Interviewer: The target is PTS sugar transporter subunit IIA from Bacillales, with this sequence: MQLSANLISLDVEADSAEAAIRKAGALLVEENIVEESYVDAMVKGFQDVGPYIVLAPSIAIPHARPEHGVLQQNVSLVRLKNPVEFGHPTNDPVQLVCAISGTDSTSHIGMLQSLASVLGDKAKLEIILNSHNITSVALIKSDDLKY

The starting minibinder is: QKDEKEEPKIIVDILAKVVKDNPEKLTNPKIIKKMIPAVQYLEEYIDENDDDFEELRYILDMLLLRLLILLVKNQ

Designer: Every structure and binding effect here is computed, not measured.

Interviewer: In the first trial, what is the net effect of the binder mutations Tyr58Phe + Leu65Phe?

Designer: A large predicted gain, giving a new running best. Both sit in helix 4, and the pose shifts. Tyr58 touches the target's His63; phenylalanine adds Val49, Tyr52 and Ile53. Phe65 keeps leucine's contacts with the target's Leu55, Ile61, Leu112 and Ala116 and adds Ala56 and Leu115. The rings probably fill these largely nonpolar surfaces better, though neither can take sole credit.

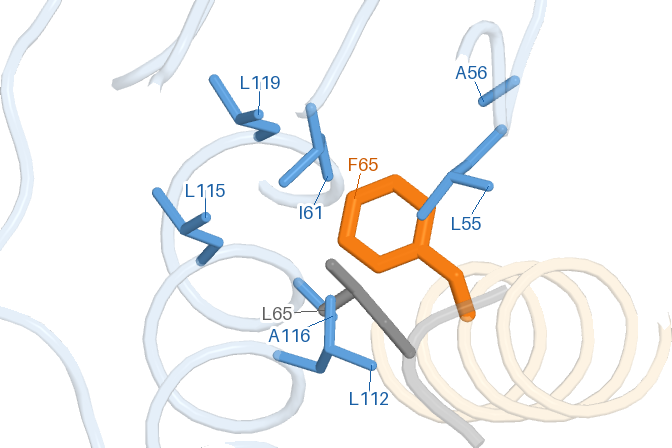
Leu65Phe by Leu55, Ile61, Leu112 and Leu115, with the old side chain gray, the new one orange and target residues blue. Only one of the repeated predictions is pictured each time, with dashes for its possible hydrogen bonds; the text counts only contacts that most of the models share.

Interviewer: Briefly: Glu48Phe + Leu64Trp and binding?

Designer: Predicted to impair it greatly. At loop position 48, a side-chain hydrogen bond to the target's Ser105 backbone gives way to a backbone bond and ring contacts from Pro66 to His108. Trp64, in helix 4, keeps the target's Ile109 and adds Tyr147, but helix 3 loses contacts with both. The added bulk may crowd it away.

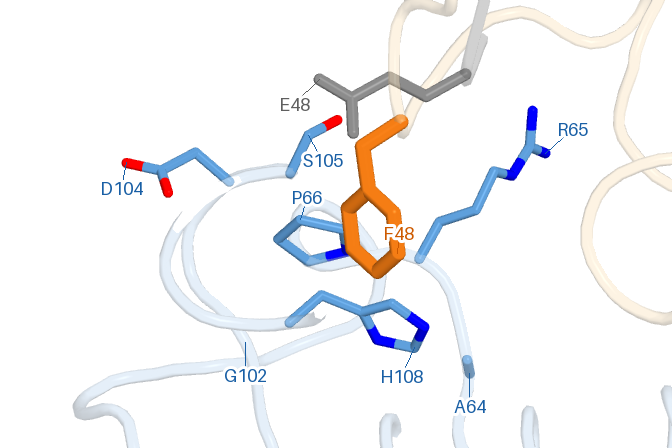
Glu48Phe near the target's Pro66, Asp104, Ser105 and His108.

Interviewer: Would you expect Asn49Leu to destabilise the complex?

Designer: No, predicted stability stays about the same. This loop position loses its backbone hydrogen bond to the target's Arg65, and the binder's Asp51 loses its salt bridge there. Neither seems essential.

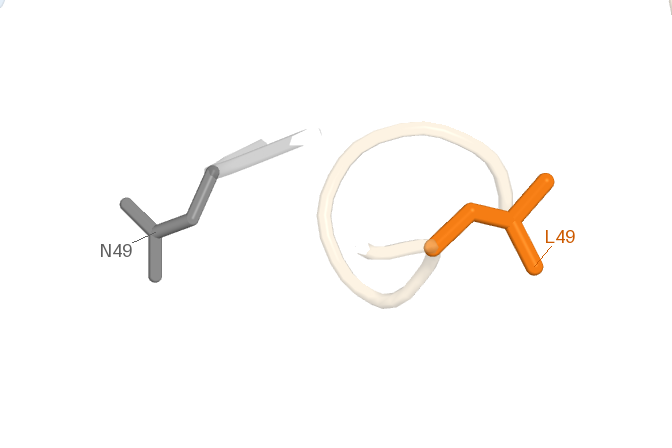
Asn49Leu, with the old binder laid onto the new pose and no target residue close enough to draw.

Interviewer: What is the net effect of Arg57Phe + Phe65Leu?

Designer: A large predicted loss. In helix 4, replacing Arg57 removes a positive charge near the target's Arg65, but the ring only grazes that residue. Leu65 loses the target's Ala56, Leu115 and Ala116, so an underfilled pocket is a plausible cause.

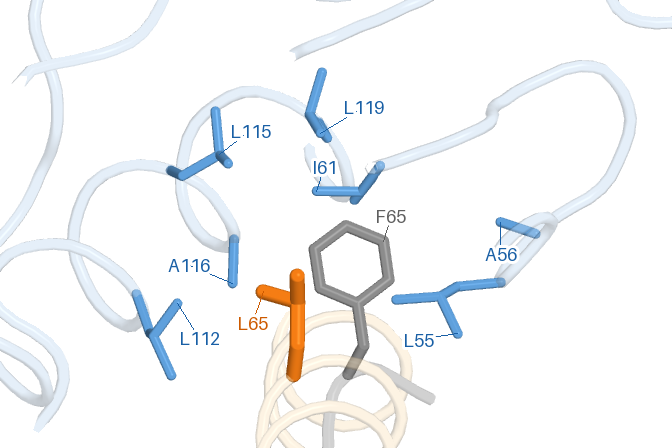
Phe65Leu among the target's Leu55, Ala56, Leu115 and Ala116.

Interviewer: Briefly: Glu44Lys?

Designer: Little predicted effect. This helix 3 position trades contact with the target's Ile109 for a light brush against Ser105 and Thr106. Its charge seems to matter little here.

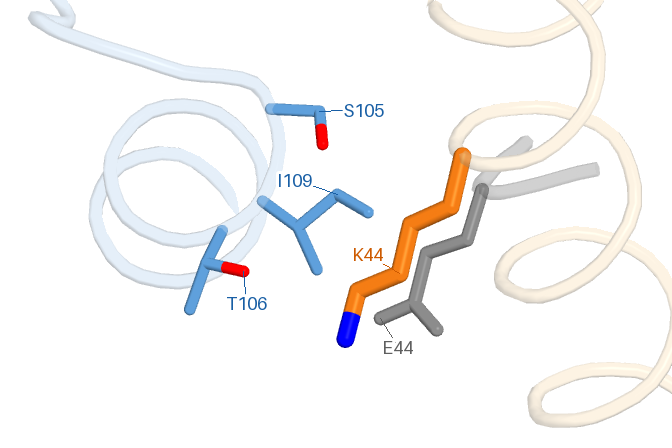
Glu44Lys beside the target's Ser105, Thr106 and Ile109.

Interviewer: Would Asp51Ser + Arg66Lys destabilise the complex?

Designer: No, stability is likely about unchanged. Serine removes the loop's salt bridge to the target's Arg65, which again looks dispensable. Position 66, in helix 4, makes no lasting target contact either way.

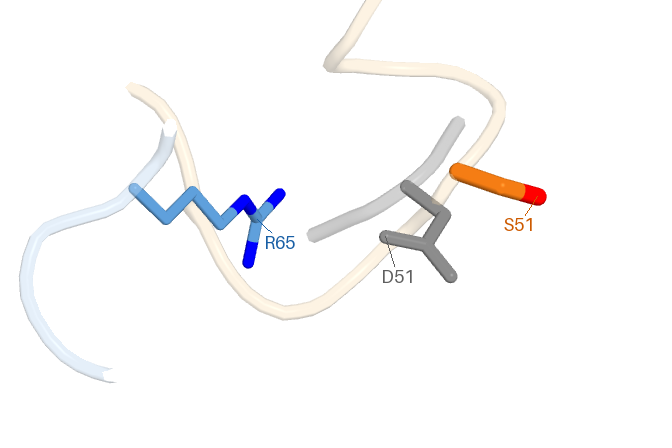
Asp51Ser near the target's Arg65.

Interviewer: What does Leu71Ser do overall?

Designer: It brings a predicted loss. Leu71, late in helix 4, lies against the target's Tyr147. Serine keeps contact and adds a hydrogen bond, but the binder's Gln40 loses its hold on that tyrosine. The ring probably prefers a larger nonpolar neighbour.

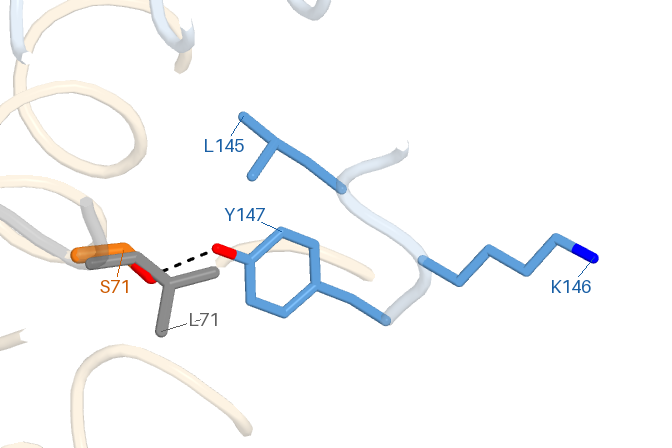
Leu71Ser beside the target's Leu145, Lys146 and Tyr147.

Interviewer: And Glu44Arg + Val72Gln for binding?

Designer: Predicted to impair it. Arg44 keeps the target's Ile109 and adds Ser105. In helix 4, Gln72 bonds to the target's Ser117 backbone but gives up valine's contacts with Asp121 and Leu145, while the binder's Phe65 loses Leu112. The new bond may not repay the lost packing.

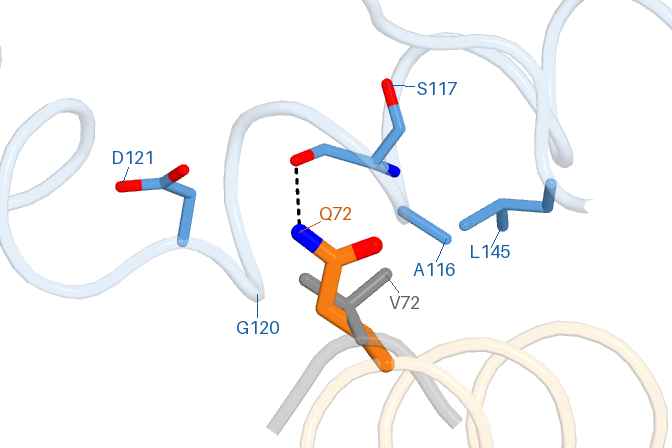
Val72Gln near the target's Ser117, Gly120 and Leu145.

Interviewer: Would you expect Pro37Lys + Asp61Ser to destabilise the complex?

Designer: Yes, it is likely destabilised. In helix 3, proline's contact with the target's Tyr147 becomes a lysine hydrogen bond to its backbone. Asp61, in helix 4, bonds to the target's His63 and His108 and touches Leu55 and Leu112. Serine keeps only the His108 bond, which may explain the loss.

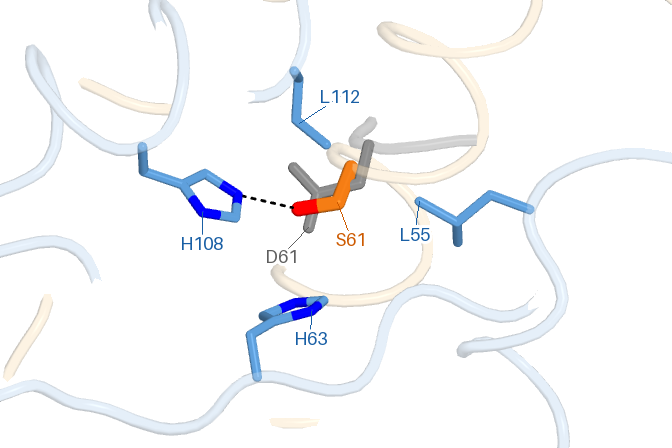
Asp61Ser by the target's His63 and His108.

Interviewer: What is the net effect of Phe65Met + Ile69His?

Designer: A large predicted loss, and the binder cannot be placed reliably, so its new contacts are unknown. Phe65 loses its ring, and Ile69, a helical turn along against the target's Ala116, Leu119 and Gly120, becomes polar. Either could undermine the hydrophobic core of the interface.

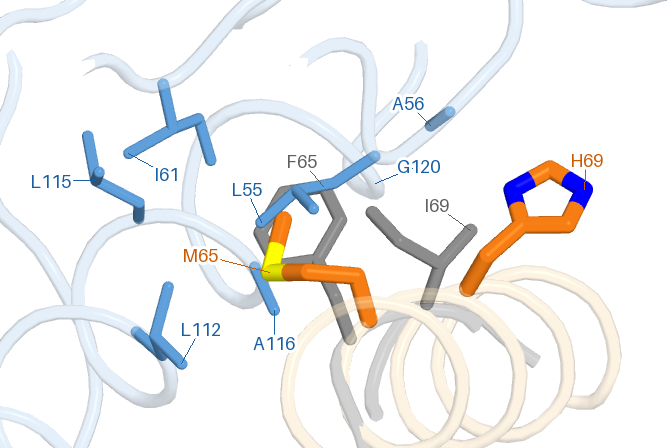
Phe65Met + Ile69His laid onto the earlier design's pose, near the target's Leu55, Leu112, Ala116 and Gly120.

Interviewer: Briefly: Gln40Glu + Glu44Lys?

Designer: Predicted to improve binding, so this becomes the running best. In helix 3, Glu40 keeps glutamine's contact with the target's Ile109 and hydrogen bond to Tyr147, and adds a bond to Gln113. Lys44 still touches Ile109. Since Glu44Lys alone changes little, the carboxylate is the likelier contributor, though the two may cooperate.

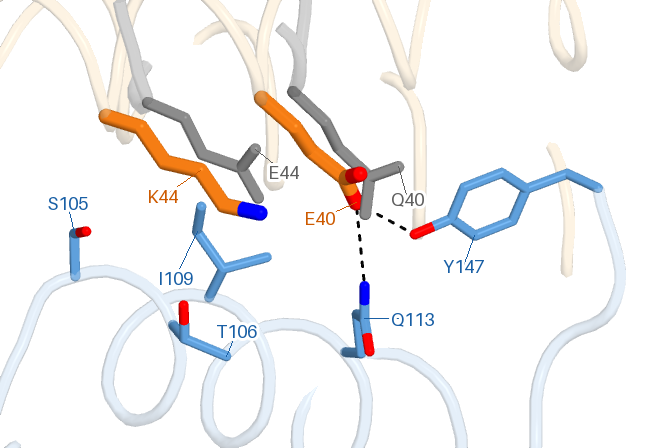
Gln40Glu + Glu44Lys by the target's Ile109, Gln113 and Tyr147.

Interviewer: Would Glu43Leu destabilise the complex?

Designer: No, predicted stability hardly moves. Both side chains rest against the target's Ile109 from helix 3, so glutamate's carbon stem may already supply enough contact.

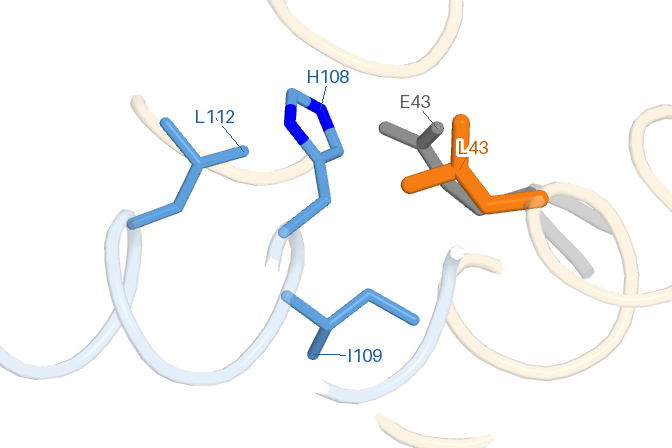
Glu43Leu near the target's His108, Ile109 and Leu112.

Interviewer: What is the net result of Phe65Leu + Val72Glu?

Designer: A large predicted loss. Leu65 again falls short of the target's Ala56, Leu115 and Ala116. Glu72 keeps Gly120 and Leu145 and adds Ser117, but brings negative charge near the target's Asp121. Poor filling and repulsion may both contribute.

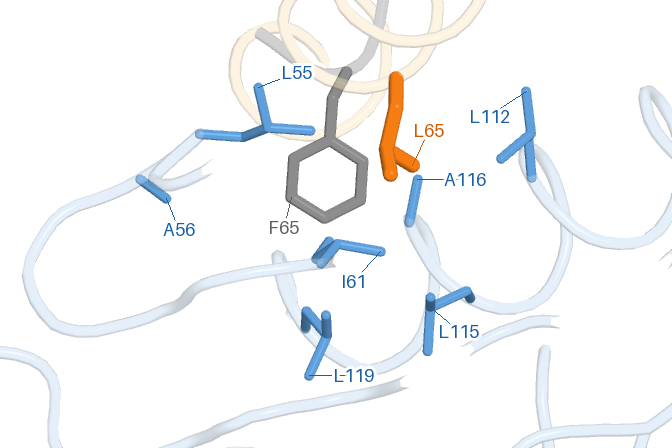
Phe65Leu by the target's Ala56, Leu112, Leu115 and Ala116.

Interviewer: And Glu54Asp for binding?

Designer: Predicted to improve it, making this the running best. Glu54, early in helix 4, only grazes the target's Val49, whereas aspartate forms a salt bridge with Arg65. The binder's Glu48 backbone and Phe53 also engage that arginine, and its Arg57 bonds to the target's His108. The shorter acid seems to organise this whole edge.

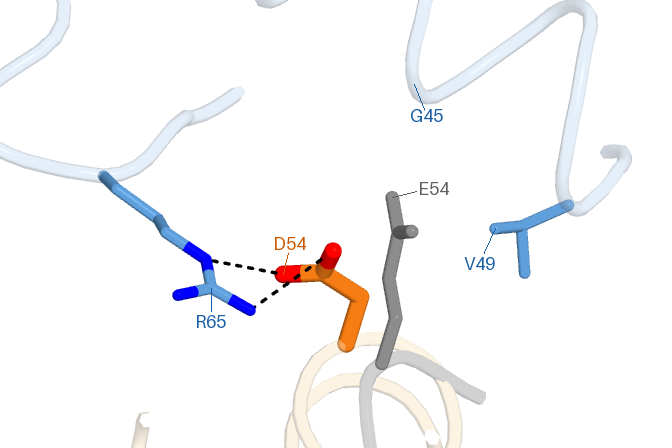
Glu54Asp near the target's Gly45, Val49 and Arg65.

Interviewer: Would you expect Asp61Ser + Leu68Phe to destabilise the complex?

Designer: Yes, it is likely destabilised. Ser61 again loses the target's His63. In helix 4, Phe68 keeps leucine's contacts with the target's Leu112, Gln113 and Ala116 and adds Leu145 and Tyr147, but the binder's Glu40 loses its Gln113 bond. The ring's own effect is unclear.

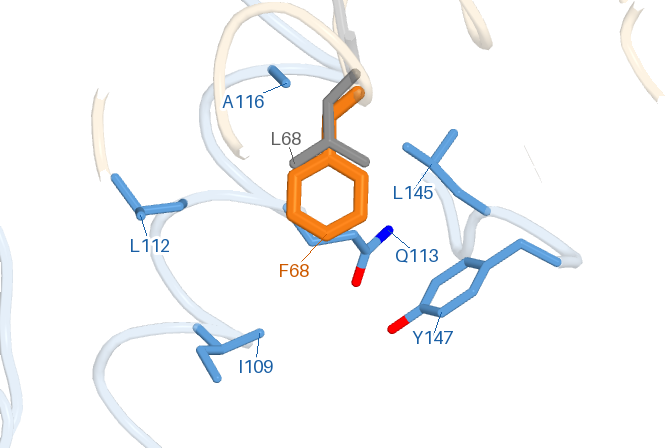
Leu68Phe among the target's Leu112, Gln113, Leu145 and Tyr147.

Interviewer: What is the net effect of Pro37Ile + Glu48Leu?

Designer: A predicted loss. Ile37 touches the target's Tyr147 as proline does. Leu48 removes an acid near the target's Glu67 but loses the backbone bond to Arg65, which the binder's Phe53 also leaves. A loosened loop may be responsible.

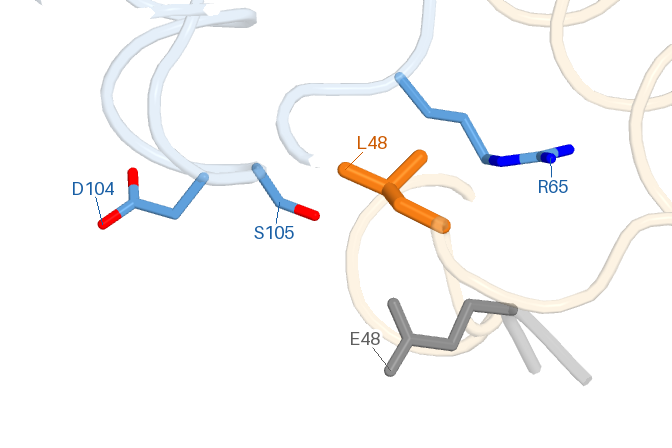
Glu48Leu near the target's Arg65, Asp104 and Ser105.

Interviewer: Briefly: Asp61Ser alone?

Designer: Predicted to impair binding. Serine holds the target's His108 but loses His63, Leu55 and Leu112, and the binder's Arg57 also loses its His108 bond. This isolates the mutation and suggests that aspartate's bridge between the histidines matters.

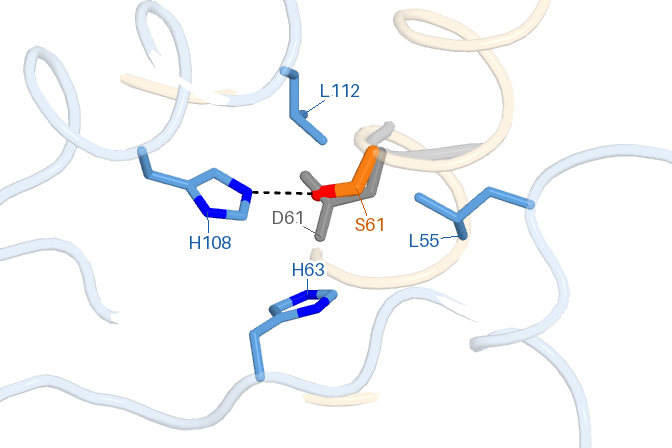
Asp61Ser among the target's Leu55, His63, His108 and Leu112.

Interviewer: Would Pro37Lys + Met62Ala destabilise the complex?

Designer: No, stability likely stays about the same. Lys37 still meets the target's Tyr147, and position 62, in helix 4, only skims the target's Leu55 before and after. That points to Asp61Ser as the problem in the earlier pairing with Pro37Lys.

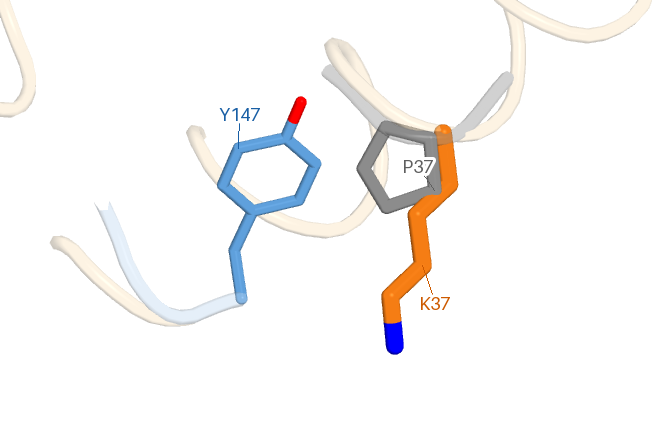
Pro37Lys beside the target's Tyr147.

Interviewer: What is the net effect of Asp61Trp + Ile69Phe?

Designer: A large predicted loss. Trp61 touches the target's His63 and His108 but bonds to neither. Phe69 keeps the target's Leu119 and exchanges Ala116 for Ala56 and Gly120. Bulk probably cannot replace the hydrogen bonds, though Phe69 may share the blame.

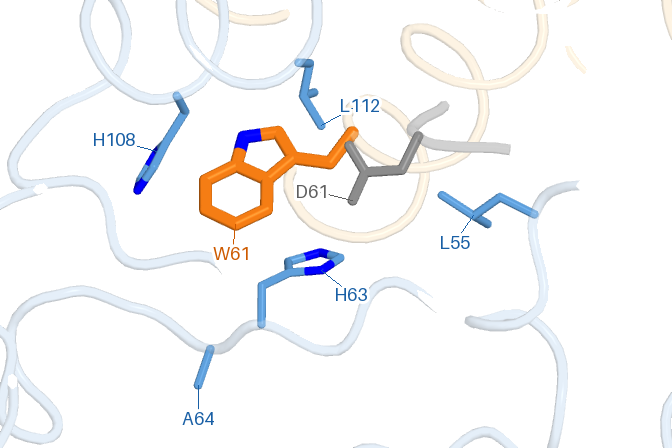
Asp61Trp by the target's His63, His108 and Leu112.

Interviewer: Which design is best overall?

Designer: The one carrying Gln40Glu + Glu44Lys + Glu54Asp + Tyr58Phe + Leu65Phe. It is predicted to bind far better than the start, with a confidently modelled interface: QKDEKEEPKIIVDILAKVVKDNPEKLTNPKIIKKMIPAVEYLEKYIDENDDDFDELRFILDMLLFRLLILLVKNQ

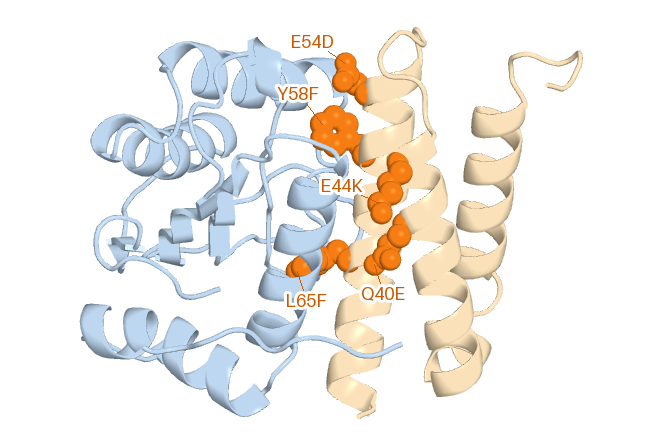
The final complex, target pale blue and binder pale orange, with side chains that differ from the start as orange spheres.

Interviewer: What does this target want from a binder?

Designer: The predictions favor a hydrophobic helix 4 with well-placed acids around it. Phenylalanine at binder position 65 fills the pocket around the target's Leu55, Ile61, Leu112 and Leu115, and another at 58 covers Val49, Tyr52 and Ile53, though neither is tested alone. The binder's Leu68, Ile69, Leu71 and Val72 extend that nonpolar face.

Among the acids, Asp61 bridges the target's His63 and His108, Asp54 pairs with its Arg65, and Glu40 bonds to its Gln113 and Tyr147. Binder positions 37, 43, 44, 49, 51, 62 and 66 look more tolerant.

The predictions argue against replacing Asp61 or putting serine at 71. From paired mutations, they also caution against shrinking Phe65, making 69 or 72 polar, and making 48 hydrophobic.